User: The target is the resolvase/invertase-type recombinase catalytic domain-containing protein from Clostridium saccharobutylicum.

Target sequence: MKVAIYANNSLTMNCDEQLRLCKEYINSYYNENYIDKVFIYEEKSTSTNNNFVFSKLMADAASKNFDILICYNLKSFFKNLKNFQNTYTLLDHYGIDLISVSEKLNTNTNPYEKPLISLILNAFLNLEG

Starting minibinder: MKEDREERQERLFELYLDALLKFRKPIERYLEAKNKSPEERERFREELLDILRRYYREAKEVFGLDDDRDDIFINDSFVAFMRRF

Modelled complex:
């Protein structure tokens, strides 16, 4: 199993702390013998031209280079619901599970998670027409 | 104007994350009751639908909508969701 960690510097938590917490989550829920590789994606700049790391992450996802994407929280790196919907839809299409440590979201271990994400997304986005 | 759309999407995301959180315990209780008490299962199922309807109403308010449109859509979506369990 191959895991990608995405960390994005914020005013409240730097990349190193996010990486530590994501690694602790991995060690708590997965046996080391089942983890083949951990890829690290760090977006340390706060400028808008630093989306390069996220773009590389998504290109590697499209190539199916990993099976799970983990981040510390979704709220800090997705700006809005449409942004989240677009990214999640791509990850789901690629067969990549999503984990957020702080929001306790895990599509790999909770069989209700993907149906729940879709139920609420479809309900809210239906209102845009 | 343009800010209304961006602000609306940000508010919807916050509401969305709150809804995901509020569904977790009721879903777990429903799943735990699956082979136990039909009354408890139905009570937890009703709780889940109530949560969905309440968050949908709040999302309608973000768009300035205050009618009963799409009640059939929400009920059908919920029925389809519950069939997976």
């Amino acid at each position: 199993m191959k895991v990608a960690i995405y960390a994005n510097n914020s005013l409240t938590m730097n990349c190193d702390e996010q990486l530590r917490l994501c690694k602790e989550y991995i060690n708590s829920y997965y046996n080391e013998n089942y983890i083949d590789k951990v890829f690290i994606y760090e977006e340390k700049s706060t400028s808008t031209n630093n989306n390069f790391v996220f773009s590389k992450l998504m290109a590697d996802a499209a190539s199916k280079n990993f099976d799970i994407l983990i981040c510390y929280n979704l709220k800090s790196f997705f700006k809005n619901l449409k942004n989240f919907q677009n990214t999640y839809t791509l990850l789901d299409h690629y067969g990549i599970d999503l984990i957020s440590v702080s929001e306790k979201l895990n599509t790999n271990t909770n069989p209700y998670e993907k149906p729940l994400i879709s139920l609420i997304l479809n309900a809210f986005l239906n209102l845009e027409g | 104007m343009k800010e209304d759309r961006e602000e609306r999407q940000e508010r919807l995301f916050e509401l969305y994350l709150d809804a995901l959180l509020k569904f977790r315990k009721p879903i777990e209780r429903y799943l735990e009751a699956k082979n136990k008490s039909p009354e408890e299962r139905e009570r937890f199922r009703e709780e889940l639908l109530d949560i969905l309807r309440r968050y949908y109403r709040e999302a309608k308010e973000v768009f300035g909508l205050d009618d009963d449109r799409d009640d059939i859509f929400i009920n059908d979506s919920f029925v389809a969701f519950m069939r997976r369990f």

Model: Every structure and every shift in binding described here is computed, not measured.

User: Would Y16F+L52F be preferred over the starting design for engaging the target?

Model: Yes, it is predicted to bind better. In the binder's first helix, Tyr16 lies against target Leu81, Phe84, Ile120, Leu121 and Phe124 and hydrogen-bonds to the Ile117 backbone. Phe16 keeps that packing and trades the bond for nonpolar contact with Ile117. In the second helix, Phe52 reaches target Ala123 as well as Leu119, which Leu52 already touches. Both plausibly suit this greasy surface, though their shares cannot be separated. This variant becomes the incumbent.

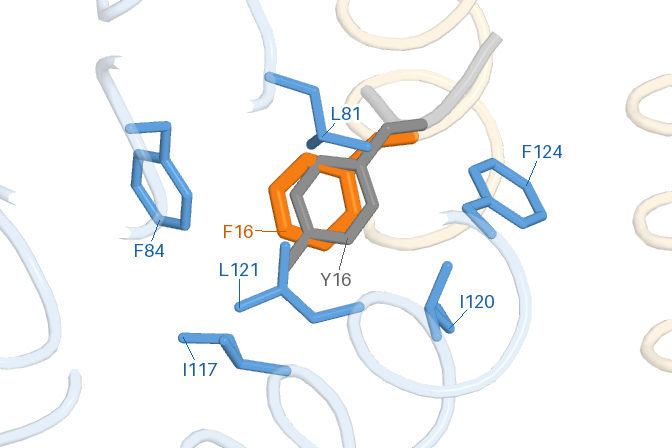
Y16F beside target Leu81, Phe84, Ile117, Ile120, Leu121 and Phe124, with the old side chain gray, the new one orange and target residues blue. Throughout, dashed lines are the polar contacts of just the one model drawn; the text follows the consensus of the predictions, so the two can differ.

User: Is L17Y+A59P an improvement or a regression over the incumbent?

Model: A large predicted regression, so the incumbent stays. Leu17 touches target Leu74, Lys75 and Glu103; Tyr17 gains a hydrogen bond to Glu103 but leaves Leu74, as does binder Phe13. Pro59 adds target Leu127 to the alanine's Phe124 contact, but proline lacks a backbone hydrogen-bond donor and may distort the second helix. Either change could be responsible.

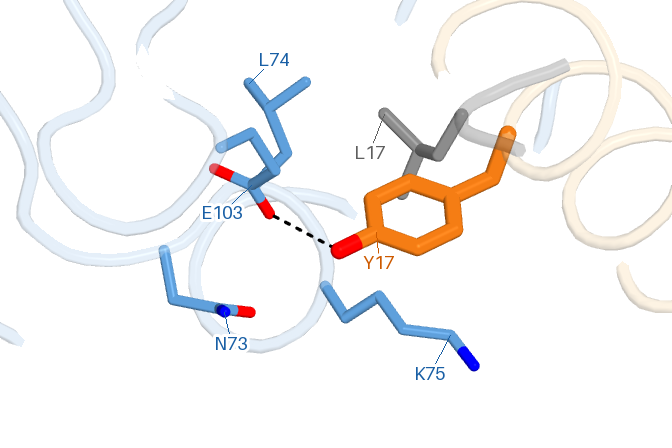
L17Y with target Asn73, Leu74, Lys75 and Glu103.

User: Is Q9R+E10R tolerated without loss of affinity?

Model: Yes, predicted affinity is about unchanged, and the incumbent stands. Binder Gln9 hydrogen-bonds to target Glu128 and the backbones of Leu81 and Lys82, whereas Arg9 retains only the packing on Asn80. Position 10 just grazes target Lys79 and Asn80 with either charge. These polar contacts appear to contribute little.

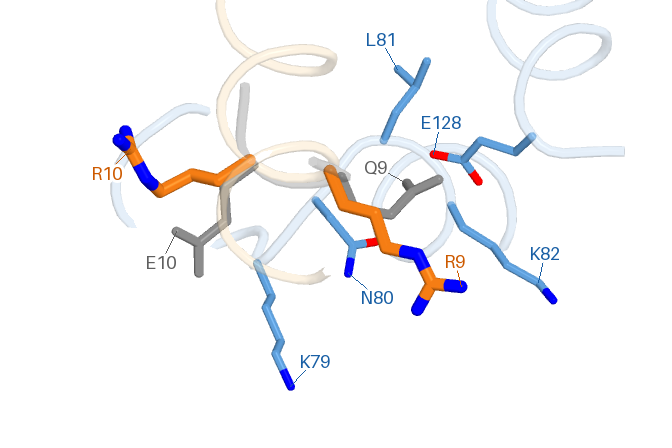
Q9R+E10R with target Lys79, Asn80, Leu81, Lys82 and Glu128.

User: Does I27Y+F85Q compromise recognition of the target?

Model: Yes, recognition is predicted to suffer, and neither change is kept. Tyr27 rests on target Tyr112 and Leu116 just as isoleucine does. At the binder's C-terminus, however, Gln85 gives up the phenylalanine's contact with Tyr112, and binder Arg84 comes away from target Pro115. Loosening this end of the interface is a plausible cause.

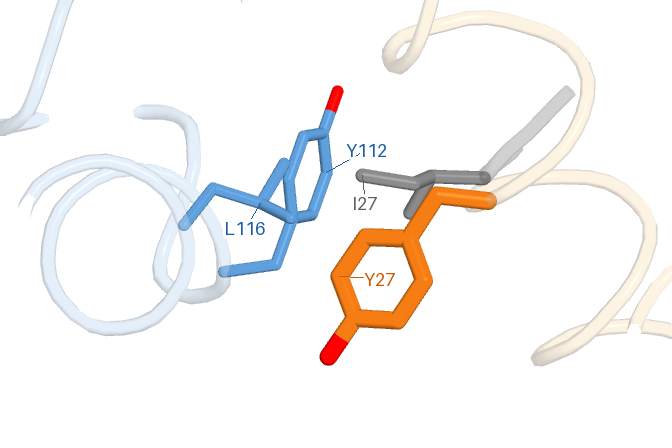
I27Y with target Tyr112 and Leu116.

User: Is binding preserved in F52Y+Y56F?

Model: Yes, essentially preserved in the prediction, with no gain to carry forward. Tyr52 keeps target Leu119 and Ala123 and adds Ile120, while Phe56 covers Ala123 and Leu127 as the tyrosine does. Both rings remain, and their hydroxyls seem to matter little along this part of the second helix.

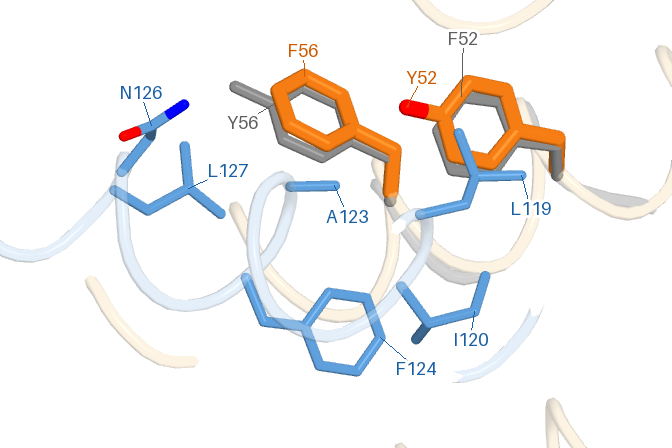
F52Y+Y56F with target Leu119, Ile120, Ala123, Phe124, Asn126 and Leu127.

User: What happens when the binder carries L17P+A19L?

Model: Binding is expected to deteriorate, so both are dropped. Pro17 holds target Leu74 and Glu103 but loses Lys75, and Leu19 extends the alanine's Ile120 contact to target Phe124. Nearby, binder Gln9 loses its backbone bond to target Leu81, and binder Leu20 leaves target Ile117. A proline kink, crowding by the leucine, or both could unsettle the first helix.

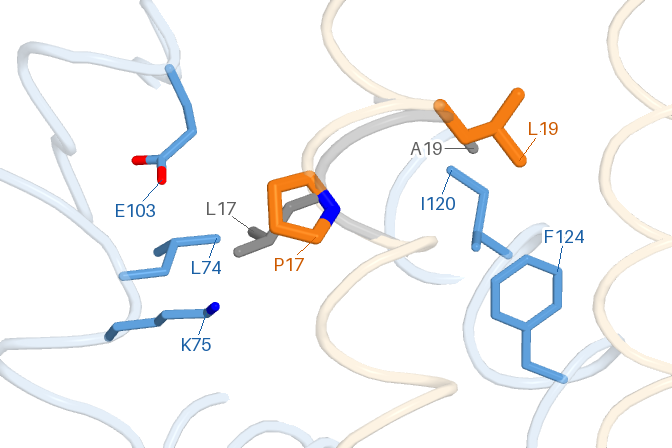
L17P+A19L with target Leu74, Lys75, Glu103, Ile120 and Phe124.

User: Would R24V+E28R be preferred over the incumbent?

Model: No, neither is predicted to bind better, and the incumbent remains. Binder Arg24 forms a salt bridge with target Glu113 and hydrogen bonds to the Glu103 and Lys104 backbones; valine only skims this area. Arg28 loses the glutamate's bond to target Tyr112, although binder Leu31 now meets that ring. The polar network looks dispensable, or new packing offsets its loss.

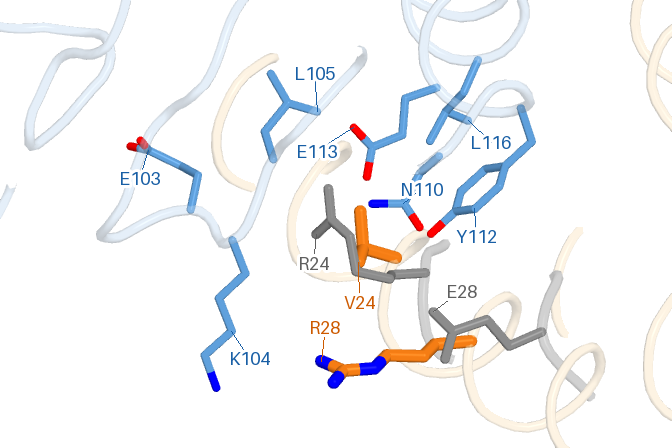
R24V+E28R with target Glu103, Lys104, Leu105, Asn110, Tyr112, Glu113 and Leu116.

User: Does R24D+R84Y count as an improvement or a regression?

Model: Neither; it is modelled on par and is not adopted. Asp24 replaces the salt bridge with a like charge near target Glu113, and binder Glu28 loses target Tyr112. In the third helix, Tyr84 keeps the arginine's contact with target Pro115, adds Pro111 and Tyr112, and hydrogen-bonds to the Pro111 backbone. A gain there may balance a cost at position 24.

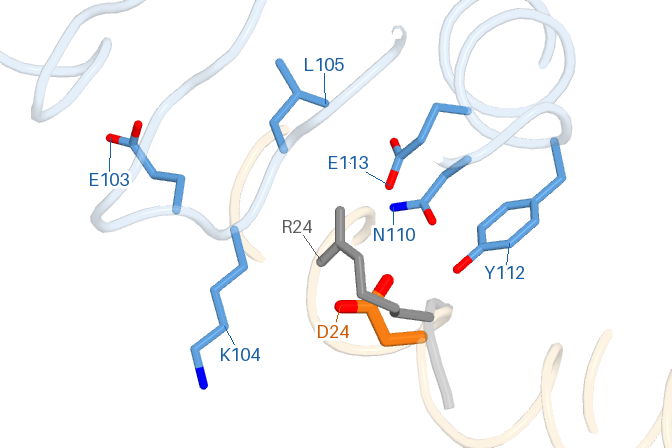
R24D with target Glu103, Lys104, Leu105, Asn110, Tyr112 and Glu113.

User: Can the binder take R69F+F81N without losing affinity?

Model: No, predicted affinity falls sharply, and the variant is discarded. Binder position 69, in a loop, makes no lasting target contact with either residue. Phe81, in the third helix, covers target Pro115, Leu116 and Leu119, while the small, polar Asn81 reaches only Leu119. Uncovering that hydrophobic patch is the likelier cause, though an indirect effect from the loop is possible.

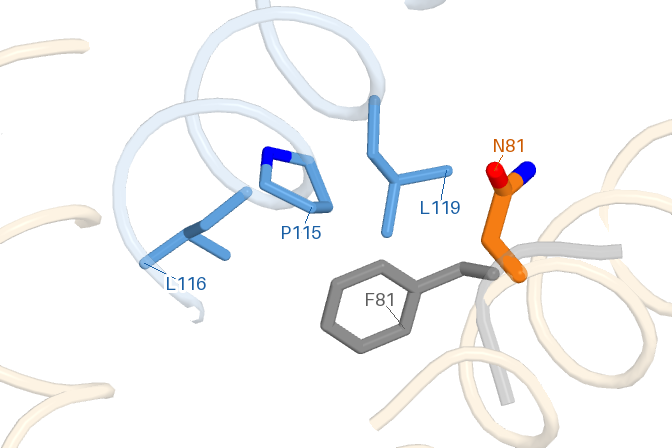
F81N with target Pro115, Leu116 and Leu119.

User: Is recognition compromised by Q9E+Y55N?

Model: No, it is predicted to be about the same, and the incumbent holds. Glu9 stays on target Asn80 but loses the glutamine's hydrogen bonds and brings a like charge near target Glu128. Binder position 55 only brushes target Phe124 before and after. Position 9 thus seems to accept either charge.

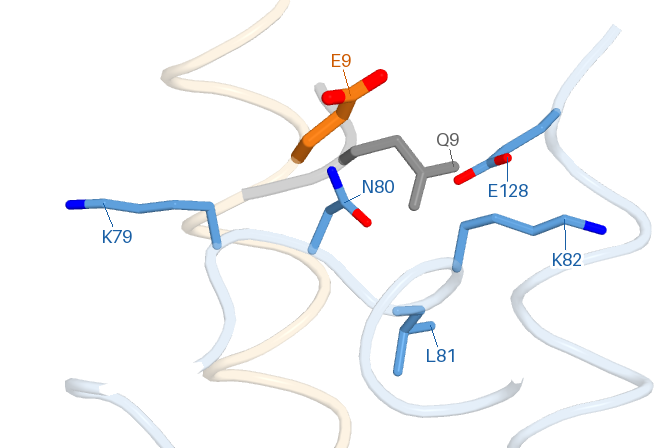
Q9E with target Lys79, Asn80, Leu81, Lys82 and Glu128.

User: Does F13Q+F52M preserve binding?

Model: No, predicted binding is reduced, so both phenylalanines stay. Binder Phe13 nestles among target Leu74, Phe78, Asn80, Leu81 and Phe84. Gln13 keeps only Phe78 and adds a hydrogen bond to the Lys79 backbone, probably a poor exchange in so hydrophobic a pocket. Met52 also retains target Leu119 but loses Ala123, which may contribute.

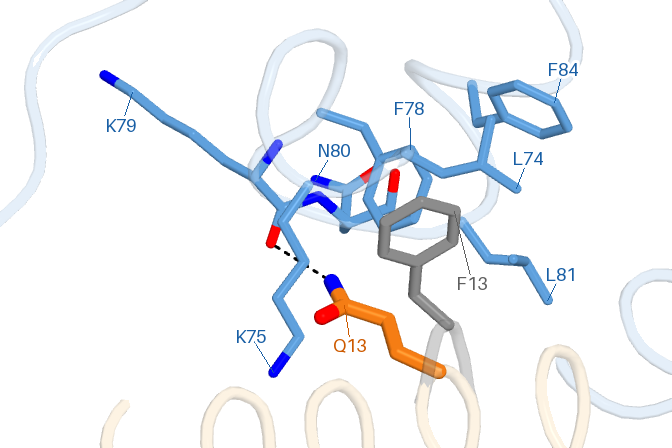
F13Q with target Leu74, Lys75, Phe78, Lys79, Asn80, Leu81 and Phe84.

User: What does I27F+S77Y do to binding?

Model: It probably stays level in the prediction, leaving the incumbent in place. Phe27 keeps the isoleucine's contacts with target Tyr112 and Leu116. Binder Ser77 scarcely reaches target Leu119, whereas Tyr77 lies against it and hydrogen-bonds to the Ser118 and Leu119 backbones. Meanwhile, binder Phe73 and Arg84 lose target Asn126 and Pro115, respectively, so the third helix may simply exchange contacts.

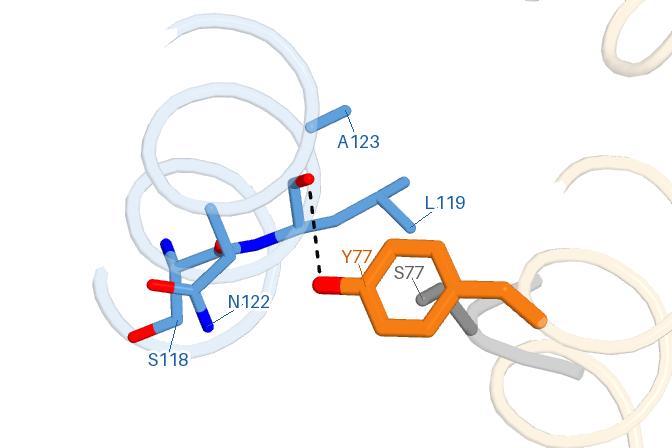
S77Y with target Ser118, Leu119, Asn122 and Ala123.

User: Would R24I+F78W engage the target better than the incumbent?

Model: No, the incumbent is predicted to bind far better and is retained. Ile24 loses the arginine's salt bridge and hydrogen bonds, and binder Glu28 leaves target Tyr112. Trp78 presses on target Leu119, which binder Phe78 hardly reaches. Since variants with valine or aspartate at 24 hold level, the bulky tryptophan is a suspect, but the contacts do not explain so large a drop.

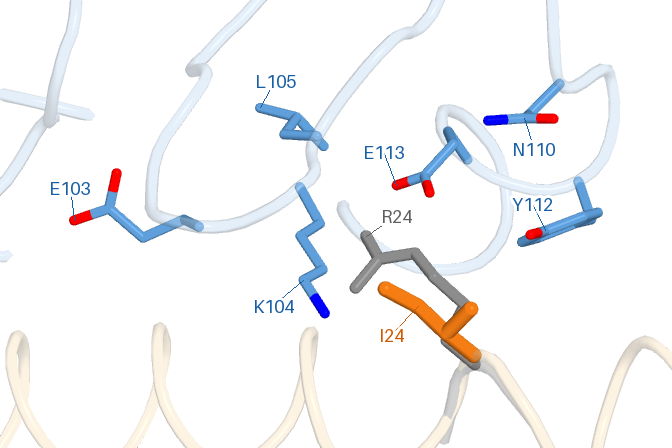
R24I with target Glu103, Lys104, Leu105, Asn110, Tyr112 and Glu113.

User: For binding, is L21Q+F81R an improvement or a regression?

Model: A predicted regression, so it is set aside. Neither leucine nor glutamine at binder position 21 touches the target consistently. Arg81 keeps target Leu119, meets Asn122 and hydrogen-bonds to Ser118, but abandons Pro115 and Leu116. Binder Phe85 takes up those contacts, yet this and the new bond apparently do not replace the ring at 81.

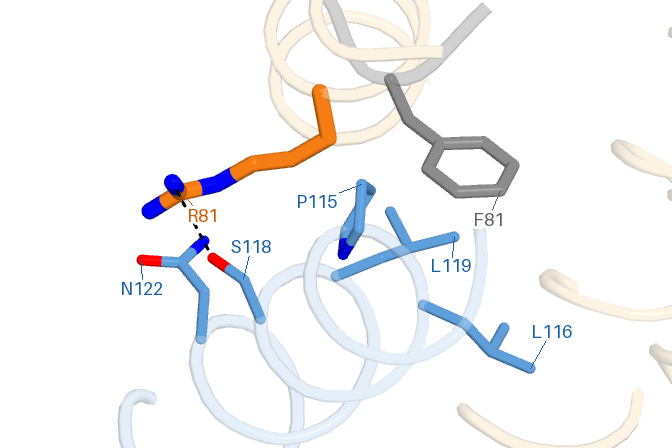
F81R with target Pro115, Leu116, Ser118, Leu119 and Asn122.

User: Is L17V+Y55H tolerated without loss of affinity?

Model: Yes, and predicted affinity even improves, making this the new incumbent. Val17 keeps target Leu74 and Glu103 while releasing Lys75. His55, like the tyrosine, only grazes target Phe124. Elsewhere, binder Leu21 gains target Glu103 and binder Phe85 gains target Pro115, while binder Leu12 and Phe23 lose target Phe124 and Ile120. The smaller valine may let the first helix settle differently, but the contacts do not clearly explain the gain or assign it to either change.

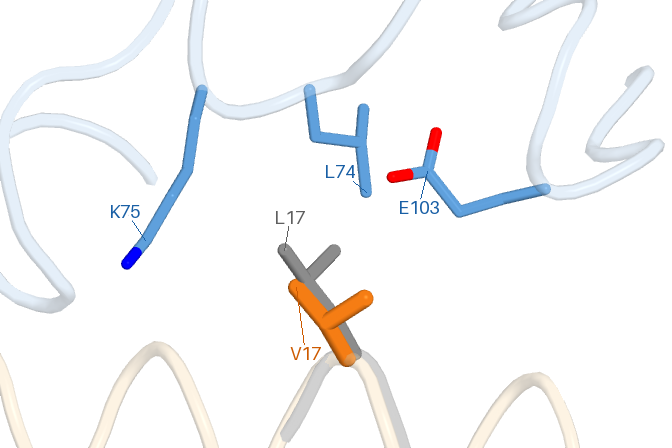
L17V with target Leu74, Lys75 and Glu103.

User: Does R24M+Y56L compromise recognition?

Model: No, modelled recognition is essentially unaffected, and the incumbent is unchanged. Met24 exchanges the arginine's polar bonds for packing on target Leu105 and Tyr112. Leu56 keeps target Ala123 and shifts from Leu127 to Phe124. An aliphatic side chain seems able to stand in for the ring here.

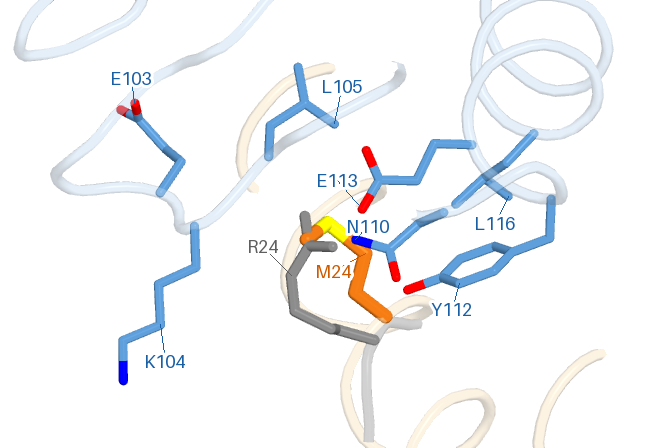
R24M with target Glu103, Lys104, Leu105, Asn110, Tyr112, Glu113 and Leu116.

User: Is binding preserved with F63Y+F81L?

Model: No, it is predicted to weaken, and neither change goes forward. Tyr63 touches target Leu127 and Glu128 as the phenylalanine does. Binder Leu81 keeps target Leu116 and Leu119 but loses Pro115. Hydrophobicity alone may not suffice where a broad ring spans the patch, although the new hydroxyl at 63 could also carry a cost.

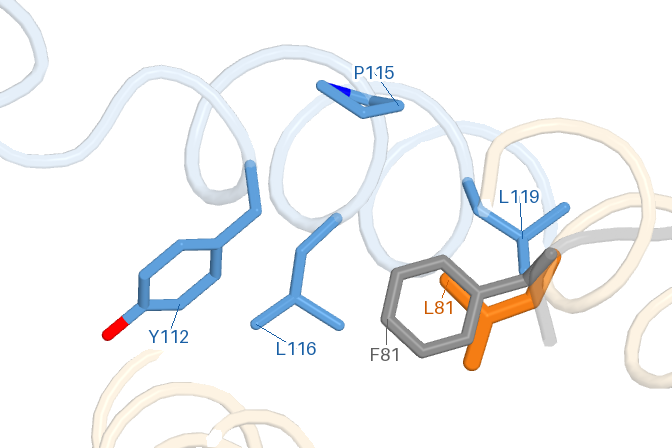
F81L with target Tyr112, Pro115, Leu116 and Leu119.

User: What happens to binding with A19L+R24M?

Model: The prediction is that it deteriorates, so the incumbent stays. Leu19 again touches target Phe124 as well as Ile120, and Met24 swaps polar bonds for packing on target Lys104 and Leu105. R24M also appears in a level variant, whereas both variants with A19L fare worse. That suggests position 19 has little spare room, though A19L is not tested alone.

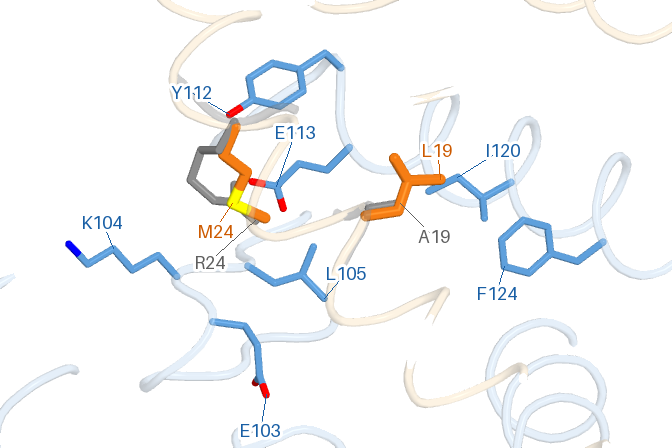
A19L+R24M with target Glu103, Lys104, Leu105, Tyr112, Glu113, Ile120 and Phe124.

User: Would F81L+R84Q be preferred over the incumbent?

Model: No, the incumbent is predicted to bind better and is kept. Here binder Leu81 holds target Pro115 and Leu119 but misses Leu116, and Gln84 has only a glancing contact with Pro115, where the arginine packs. Both changes thin the cover on this patch, and leucine again seems too small to span it.

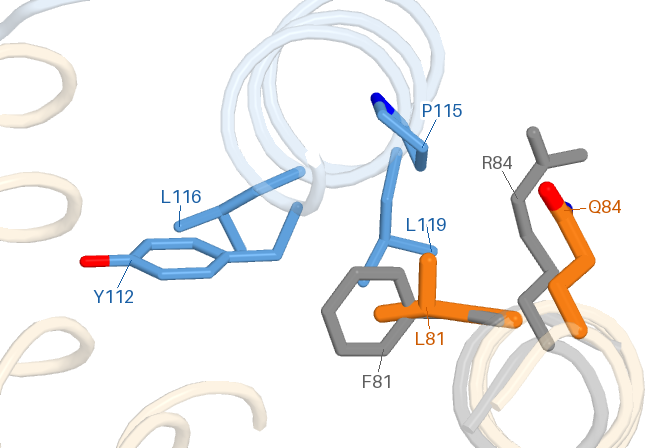
F81L+R84Q with target Tyr112, Pro115, Leu116 and Leu119.

User: Which design comes out best overall?

Model: The one carrying Y16F+L17V+L52F+Y55H, which is predicted to bind far better than the starting design and has a confidently modelled interface.

Final sequence: MKEDREERQERLFELFVDALLKFRKPIERYLEAKNKSPEERERFREELLDIFRRHYREAKEVFGLDDDRDDIFINDSFVAFMRRF

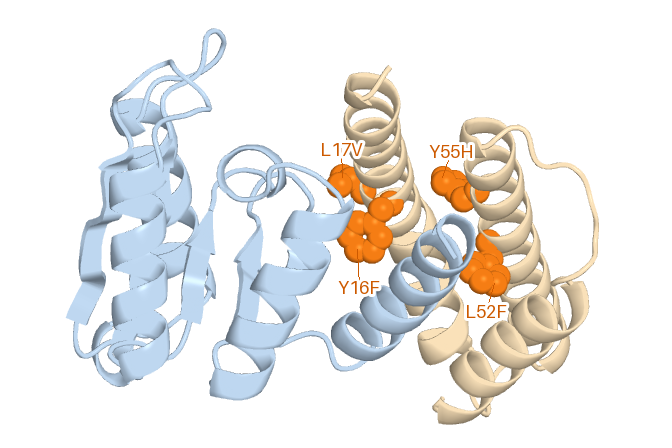
The whole final complex, with the target pale blue, the binder pale orange and side chains that differ from the start as orange spheres.

User: What does this target want from a binder?

Model: The predictions favor well-fitted hydrophobic cover of the target's helical surface from Tyr112 to Leu127 and of the pocket around Leu74, Phe78, Leu81 and Phe84. Because the changes come in pairs, preferences at single positions are inferences.

On the binder's first helix, Phe13 fills that pocket, Phe16 bridges it to target Ile117, Ile120, Leu121 and Phe124, and Leu20 adds nonpolar packing alongside. Compact residues appear to suit positions 17 and 19, valine and alanine in the best design. On the second helix, the predictions favor an aromatic ring at 52 over target Leu119 and Ala123, while 56 accepts tyrosine, phenylalanine or leucine. On the third, Phe81 has the most consistent support: every variant replacing it is predicted to bind worse. Binder Phe85 extends that cover to target Tyr112.

Polar contacts at binder positions 9, 24 and 28 look more negotiable, and extra hydrogen bonds do not reliably improve predicted binding. The predictions argue against prolines within the helices, polar replacements for the rings at 13, 81 and 85, leucine at 81, and, more tentatively, extra bulk at 17, 19 and 78.